# Editing a minibinder against a TrkA family potassium uptake protein

Our target is a TrkA family potassium uptake protein from Ignisphaera aggregans.

Target sequence: MRVLVVGATDEALEIIRSLLNEGHEVVILDDNKSRIDKTVQELDIAAYMFSIVDLDTFQQAGIHKADIVLAMHPLDTINILVCSLAKHFNVPRIYAIVSSKESANILWKLGLASNVLIKSRALSKALTELVYNVKLIELDEEHYLAVVTIKEGSYFVGKKVGDAEDEGIKVIAILSSENTLVNPDKNYMIKHDDKIVFIVHKDKLESFIFKR

Starting binder: MKKERKEELQKLAKFLKRELEEEIKENDFSDEEKEEYIKRHRKIFKLLVKLLSEFAKKENDEEFLKDLDEFAEKMDEFLDELEKKVKKRLKKRK

Here is the predicted structure of the unmutated complex.
Amino acid sequence: MRVLVVGATDEALEIIRSLLNEGHEVVILDDNKSRIDKTVQELDIAAYMFSIVDLDTFQQAGIHKADIVLAMHPLDTINILVCSLAKHFNVPRIYAIVSSKESANILWKLGLASNVLIKSRALSKALTELVYNVKLIELDEEHYLAVVTIKEGSYFVGKKVGDAEDEGIKVIAILSSENTLVNPDKNYMIKHDDKIVFIVHKDKLESFIFKR
Amino acid sequence: MKKERKEELQKLAKFLKRELEEEIKENDFSDEEKEEYIKRHRKIFKLLVKLLSEFAKKENDEEFLKDLDEFAEKMDEFLDELEKKVKKRLKKRK
């Protein structure tokens, strides 16, 4: 595949290495000379410098032949414009990383991107997983699938599955030392060292993780 | 609905103005740098309006085309106000 990446951030370089290892063609564009110079030193790929986003420079980089455009510039303004430009050239897959929910919503509602990642939201999820030793899968805009190992002092210790569900989660499975209980009985008493797989609203996740 | 596109465009305008103002503050631009930055963003906004207008024409969305003209005018007014402040300061230094 032919992949055009805008914004030579450290995150972009990680993705580019993976794409190159899989045998894809990758071209990078940026308006920051320091980031471009770093990229050229670390990777053997075509890099283009732009002062403004314009049709001529992006066509020289091959946007009209791209299978994928990744808009990863630090500024949301640039990423929105890049997505708009990729749409103009009928690029089949357009992805953006943005800093704000407003930018993500605009890209989605105007149909300018195939998918959008909100950087602060992704970082917040990763830090939550690290700090609280939980695994999270985003199911939709409002819900996580969570996997938590129950420790002494947890909200869950001494509660029945049914009691936890009445407080706003859906328990999918419990992994005890002896058994895996799929769709556990509502009367099951949650114990220390159980792993619980459950669905929870994002706004309520902290209540079920931090409660002591 | 076409009313929803107008509202999203208004949100976009508000966000882009804020992002531009914050970038100027965070980089502590000189007056000359501010003038160049404003000029560059005027070109960016013009290209964005052009591309969105082409999209609207393909969809036969005349109301969105009208909204894009209003968006362009508001963004130009914003940039004109910023540019006036910078030019006033440059004149005082001379």

Nothing here is measured in the lab: every structure and every effect on binding is a model's prediction.

## Around the target's T77 and L81

We begin with E to K at binder position 19 and I to V at position 44. E19 rests against the target's L75 and D76, and hydrogen bonds to the backbone of D76 and T77 and to the T77 side chain. I44 packs on the target's L81.

The interface after these edits is plausibly less stable, so we keep the starting design. The model cannot place this candidate with confidence, which leaves us no new contacts to read. Lysine might seem a good neighbour for the acidic D76, but it cannot accept hydrogen bonds as glutamate does. That may be the cost, though the valine could also contribute.

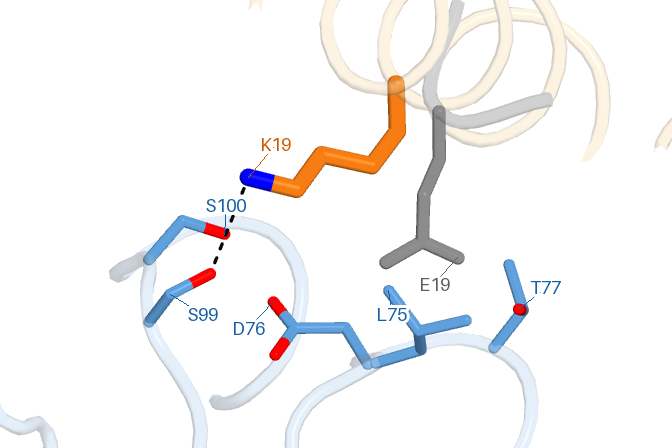
E to K at position 19 beside the target's L75, D76 and T77, with the old side chain in gray, the new one in orange and target residues in blue. Here and below, any dashes link polar atoms that lie close in one sampled model; the description keeps to bonds found in a majority of the models.

Next come L to R at position 52 and F to A at position 55. On the binder's second helix, L52 packs on the target's L112, while F55 only grazes its L110.

This candidate is predicted to bind far more weakly than the best design so far, and its position on the target is uncertain. Arginine brings a charge to a greasy contact, and alanine removes a large ring nearby. Either could be responsible.

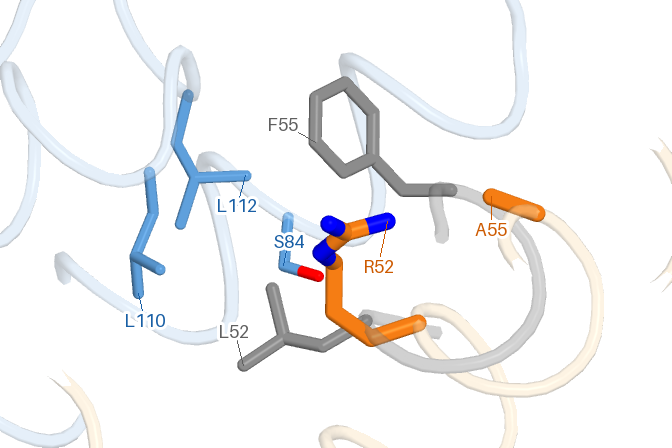
L to R at position 52 and F to A at position 55, with the target's S84, L110 and L112.

Now we try R to A at position 18 and E to A at position 19, both on the first helix. R18 has no lasting contact with the target, while E19 makes the hydrogen bonds we have just met.

From what the model says, this pair likely diminishes binding a great deal. No reliable arrangement emerges. I suspect position 19, since alanine's methyl group can replace none of those bonds.

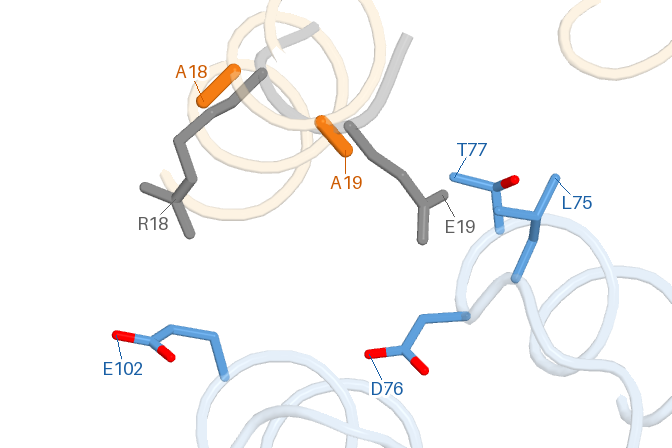
R to A at position 18 and E to A at position 19, with the target's L75, D76, T77 and E102.

Take F to N at position 15 with E to M at position 19. F15 lies against the target's D76 and S100, one helical turn from where E19 meets D76 and T77.

The interface is plausibly less stable, and again the model settles on no clear placement. Methionine has roughly glutamate's reach without its oxygens, and asparagine offers much less packing surface than phenylalanine. We cannot separate the effects.

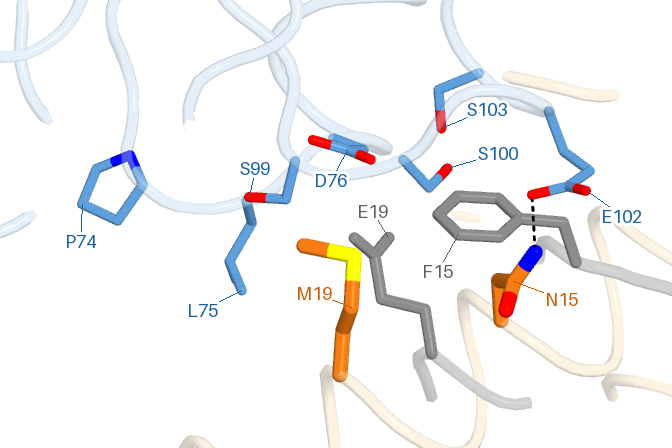
F to N at position 15 and E to M at position 19, with target residues including L75, D76, S100 and S103.

The next candidate has E to P at position 19 and L to I at position 51. E19 is our polar contact with the target's D76 and T77, and L51 sits against its S84, L85 and H88.

This binder is expected to bind far more weakly than the best design so far, with no dependable geometry to inspect. Proline removes the carboxylate and tends to break a helix when placed in its middle. Isoleucine's branching near the backbone may add a poorer fit.

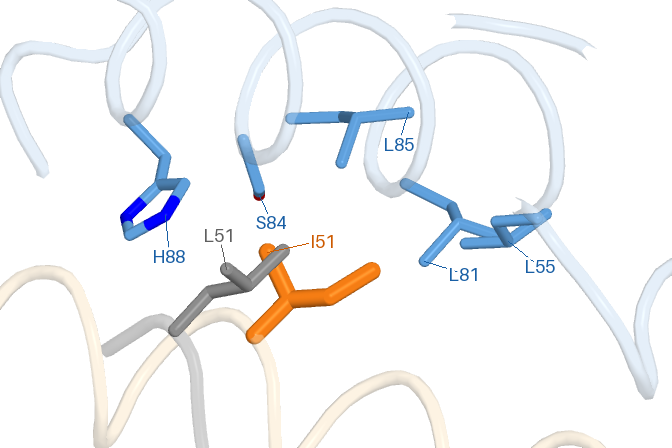
L to I at position 51, with the target's L55, L81, S84, L85 and H88.

Here is E to I at position 19 on its own, again replacing the side chain that bonds to the target's D76 and T77.

The model suggests that it greatly diminishes binding, and cannot dock it convincingly. This time the loss belongs to position 19. Backbone amides at a helix's start, as near the target's T77, need hydrogen bond acceptors. Glutamate probably supplies these, which none of the replacements we have seen can do well.

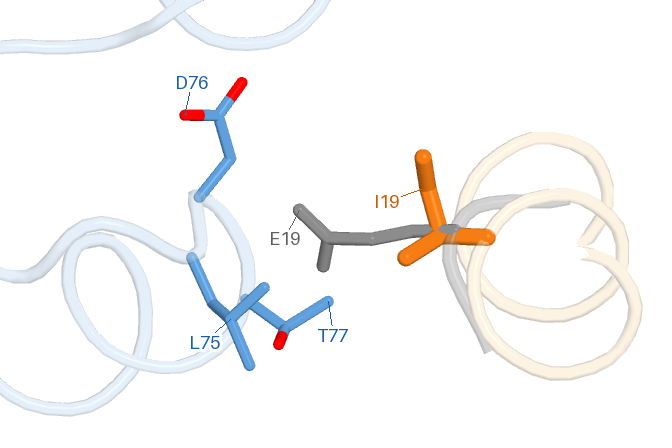
E to I at position 19, with the target's L75, D76 and T77.

We move to the second helix for L to Y at position 47. L47 packs on the target's V53 and L81.

The interface after this edit is plausibly much less stable. Without a trustworthy structure I can only infer why: a rigid ring tipped with a hydroxyl may be too large or too polar for this aliphatic patch. The starting design remains the best design so far.

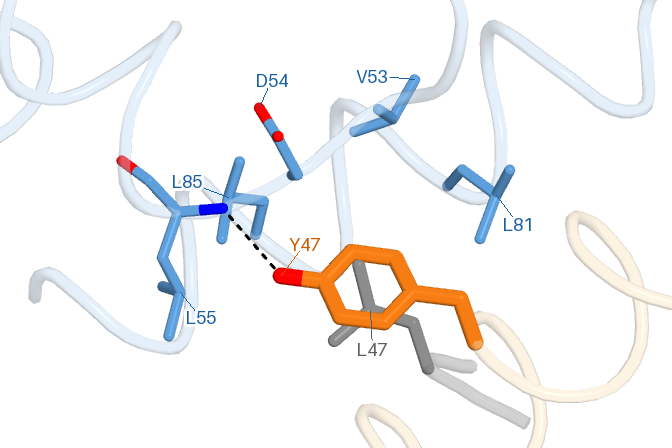
L to Y at position 47, with the target's V53, D54, L55, L81 and L85.

Now consider F to L at position 15 and I to V at position 44. F15 touches the target's D76 and S100, and I44 touches its L81.

This candidate is predicted to bind more strongly than the best design so far, so both edits carry forward. L15 packs on the target's T77, and V44 keeps L81 while adding I52. The binder's L47 also reaches the target's D54 and L55, and its E8 reaches I106, although E19 loses contact with D76 in this structure. Smaller hydrophobic side chains may let the helices settle more snugly. Notice that V44 was also in our opening candidate, which strengthens the suspicion against K19 there.

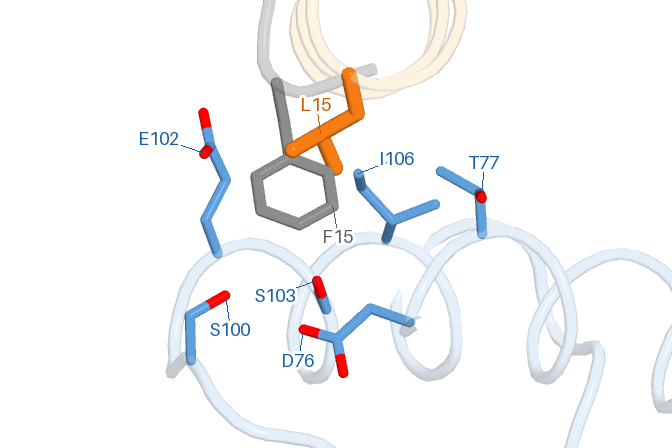
F to L at position 15, with the target's D76, T77, S100, E102, S103 and I106.

## The edge near the target's K109 and L110

We turn to E to P at position 8 and F to Q at position 55. In the best design so far, E8 packs on the target's N105, I106 and K109 and forms a salt bridge with K109. F55 rests on the target's K87.

From what the model says, these edits likely enhance binding, and we keep them. P8 packs on K109 and L110, while the binder's E7 takes up the salt bridge and its L9 gains contact with L110. Q55 stays against K87 and hydrogen bonds to the L110 backbone, which phenylalanine's ring cannot do. Proline is probably tolerated because it sits near the start of its helix. Either edit, or both, may supply the gain.

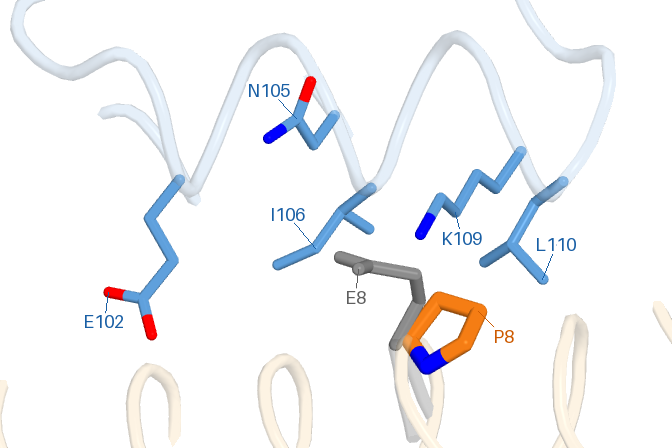
E to P at position 8, with the target's E102, N105, I106, K109 and L110.

## Along the first helix and its leading loop

The next edit is L to S at position 16, where leucine packs on the target's T77.

The interface is plausibly more stable, and this becomes the best design so far. S16 hardly reaches T77. The binder's E19 regains packing on the target's L75 but gives some up on T77, and Q55 leaves K87. These contacts do not clearly explain the gain, though a small polar residue may leave more room for E19's hydrogen bonds.

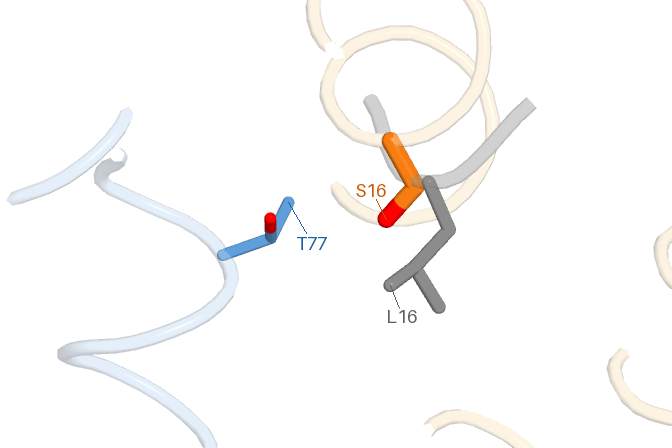
L to S at position 16, with the target's T77.

In the binder's opening loop we try K to R at position 3. K3 just brushes the target's W108 and K109.

This candidate is expected to bind about as strongly as the best design so far, and we keep the lysine. R3 makes no persistent contact, so exchanging positive side chains at this fringe probably matters little.

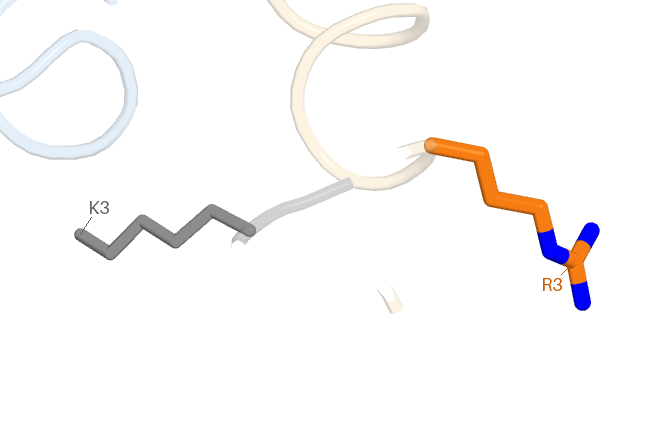
K to R at position 3, with the old binder laid onto the new pose and no target residue close enough to draw.

## Across both helices, from the target's T77 to H88

Next we have H to Y at position 41 and E to Q at position 54. H41 has no regular partner on the target, and E54 hydrogen bonds to the target's H88.

According to the model, the pair likely has no real effect on binding, so neither edit stays. Y41 skims the target's L75, T77 and I78, and Q54 preserves the bond to H88, suggesting that this bond needs no charge. The binder's S16 gains a hydrogen bond to T77, while its R18 loses a salt bridge with E102 and its R5 leaves L110. These shifts may cancel.

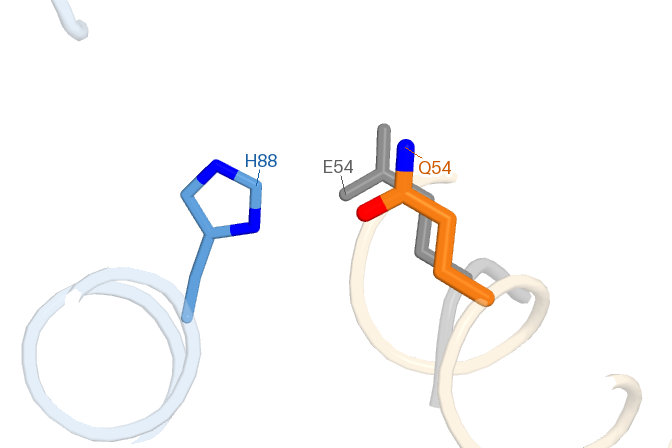
E to Q at position 54, with the target's H88.

Now take L to Y at position 9 and L to M at position 51. L9 packs on the target's L110, and L51 on its S84, L85 and H88.

The interface is plausibly far less stable, and we set the candidate aside. Yet both new residues keep the same partners, and contacts elsewhere show a mix of gains and losses. That does not account for the drop. Tyrosine's bulk or methionine's flexibility may make the fit worse.

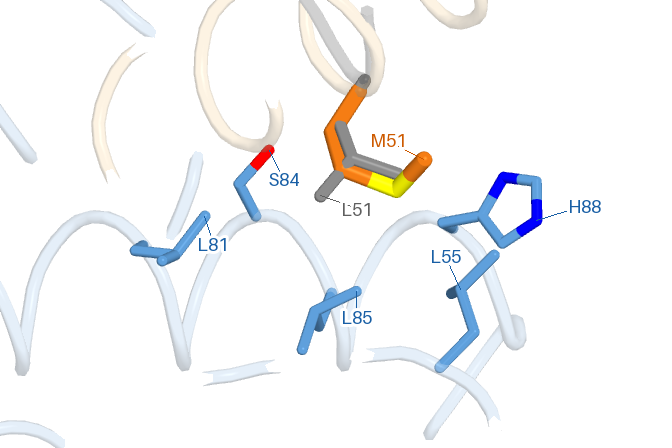
L to M at position 51, with the target's L55, L81, S84, L85 and H88.

We pair E to I at position 19 with F to M at position 64. In the best design so far, E19 hydrogen bonds to the target's D76 and T77, despite sharing D76's negative charge. F64, on the third helix, packs on the target's L110.

This binder is predicted to bind far more weakly, so we drop both edits. I19 packs on L75 and T77 but makes none of the hydrogen bonds. M64 scarcely meets L110, and the binder's R5 loses it too. Given the earlier result for I19 alone, the missing bonds are the likeliest cause, perhaps compounded by thinner cover over L110.

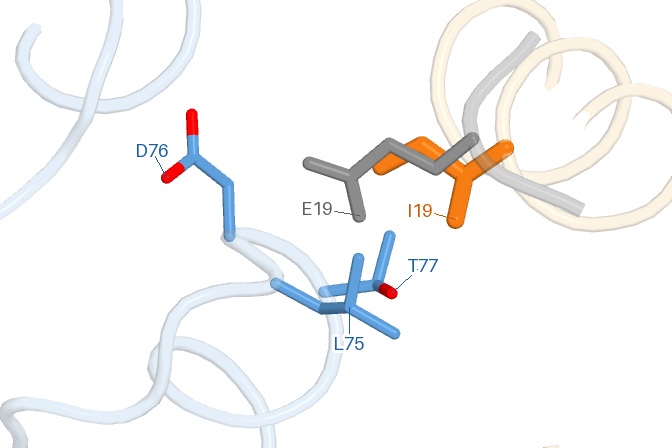
E to I at position 19, with the target's L75, D76 and T77.

Then come L to N at position 51 and E to P at position 54. L51 covers the target's S84, L85 and H88, and E54 bonds to that same histidine.

The model indicates that these edits sharply diminish binding, and neither is kept. N51 makes only faint contact with S84 and H88, and P54 has no stable partner. Farther off, the binder's V44 loses the target's I52, L47 loses L81, and Q55 loses its bond to L110. Lost hydrophobic packing and a proline within the helix plausibly loosen this whole stretch.

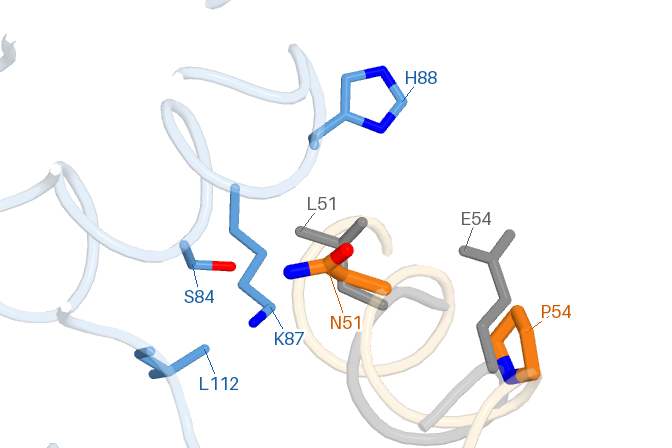
L to N at position 51 and E to P at position 54, with the old binder laid onto the new pose beside the target's S84, K87, H88 and L112.

Consider L to I at position 15 and R to M at position 40. L15 packs on the target's D76 and T77, and R40 on its I52.

The interface is plausibly about as stable as before, so the best design so far stands. I15 shifts to the target's E102, and M40 lightly touches its D31 and V53. The binder's S16 gains a hydrogen bond to T77, but L9 loses L110, L12 loses I106 and R18 loses its salt bridge. This looks like an even trade.

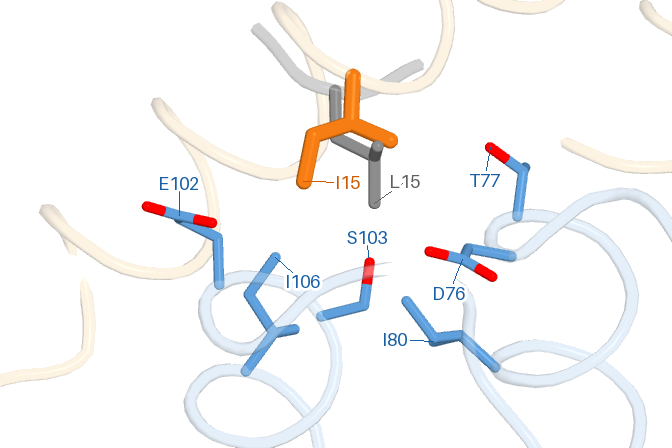
L to I at position 15, with the target's D76, T77, I80, E102, S103 and I106.

## The whole interface

The best design overall carries E to P at position 8, F to L at position 15, L to S at position 16, I to V at position 44 and F to Q at position 55. It is predicted to bind far better than the starting design, with a confidently modelled interface.

Final binder: MKKERKEPLQKLAKLSKRELEEEIKENDFSDEEKEEYIKRHRKVFKLLVKLLSEQAKKENDEEFLKDLDEFAEKMDEFLDELEKKVKKRLKKRK

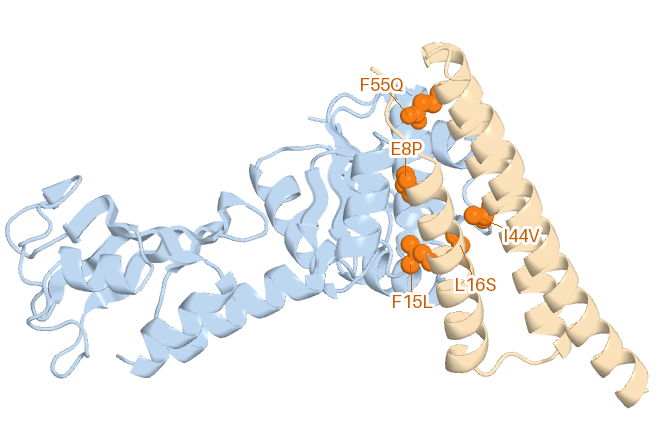
The final complex, with the target in pale blue, the binder in pale orange and the side chains that differ from the start as orange spheres.

So what does this target want? The predictions favor glutamate at binder position 19, hydrogen bonding to the target's D76 and T77. Nearby they favor a small serine at 16 and a medium aliphatic residue at 15.

They also favor compact hydrophobic side chains along the second helix: V44 and L47 on the target's I52, V53 and L81, L51 on its S84, L85 and H88, and L52 on its L112. The binder's L12 covers the target's I80 and I106, while P8, L9 and F64 gather around L110. At the edges, the favored design uses polar partners: glutamate at 7 for the target's K109, arginine at 18 for E102, glutamate or possibly glutamine at 54 for H88, and glutamine at 55 for the L110 backbone.

The predictions argue most directly against losing the glutamate at 19 or putting tyrosine at 47. Less certainly, because those edits came in pairs, they discourage replacing the leucines at 9, 51 and 52 or placing proline in the middle of a helix.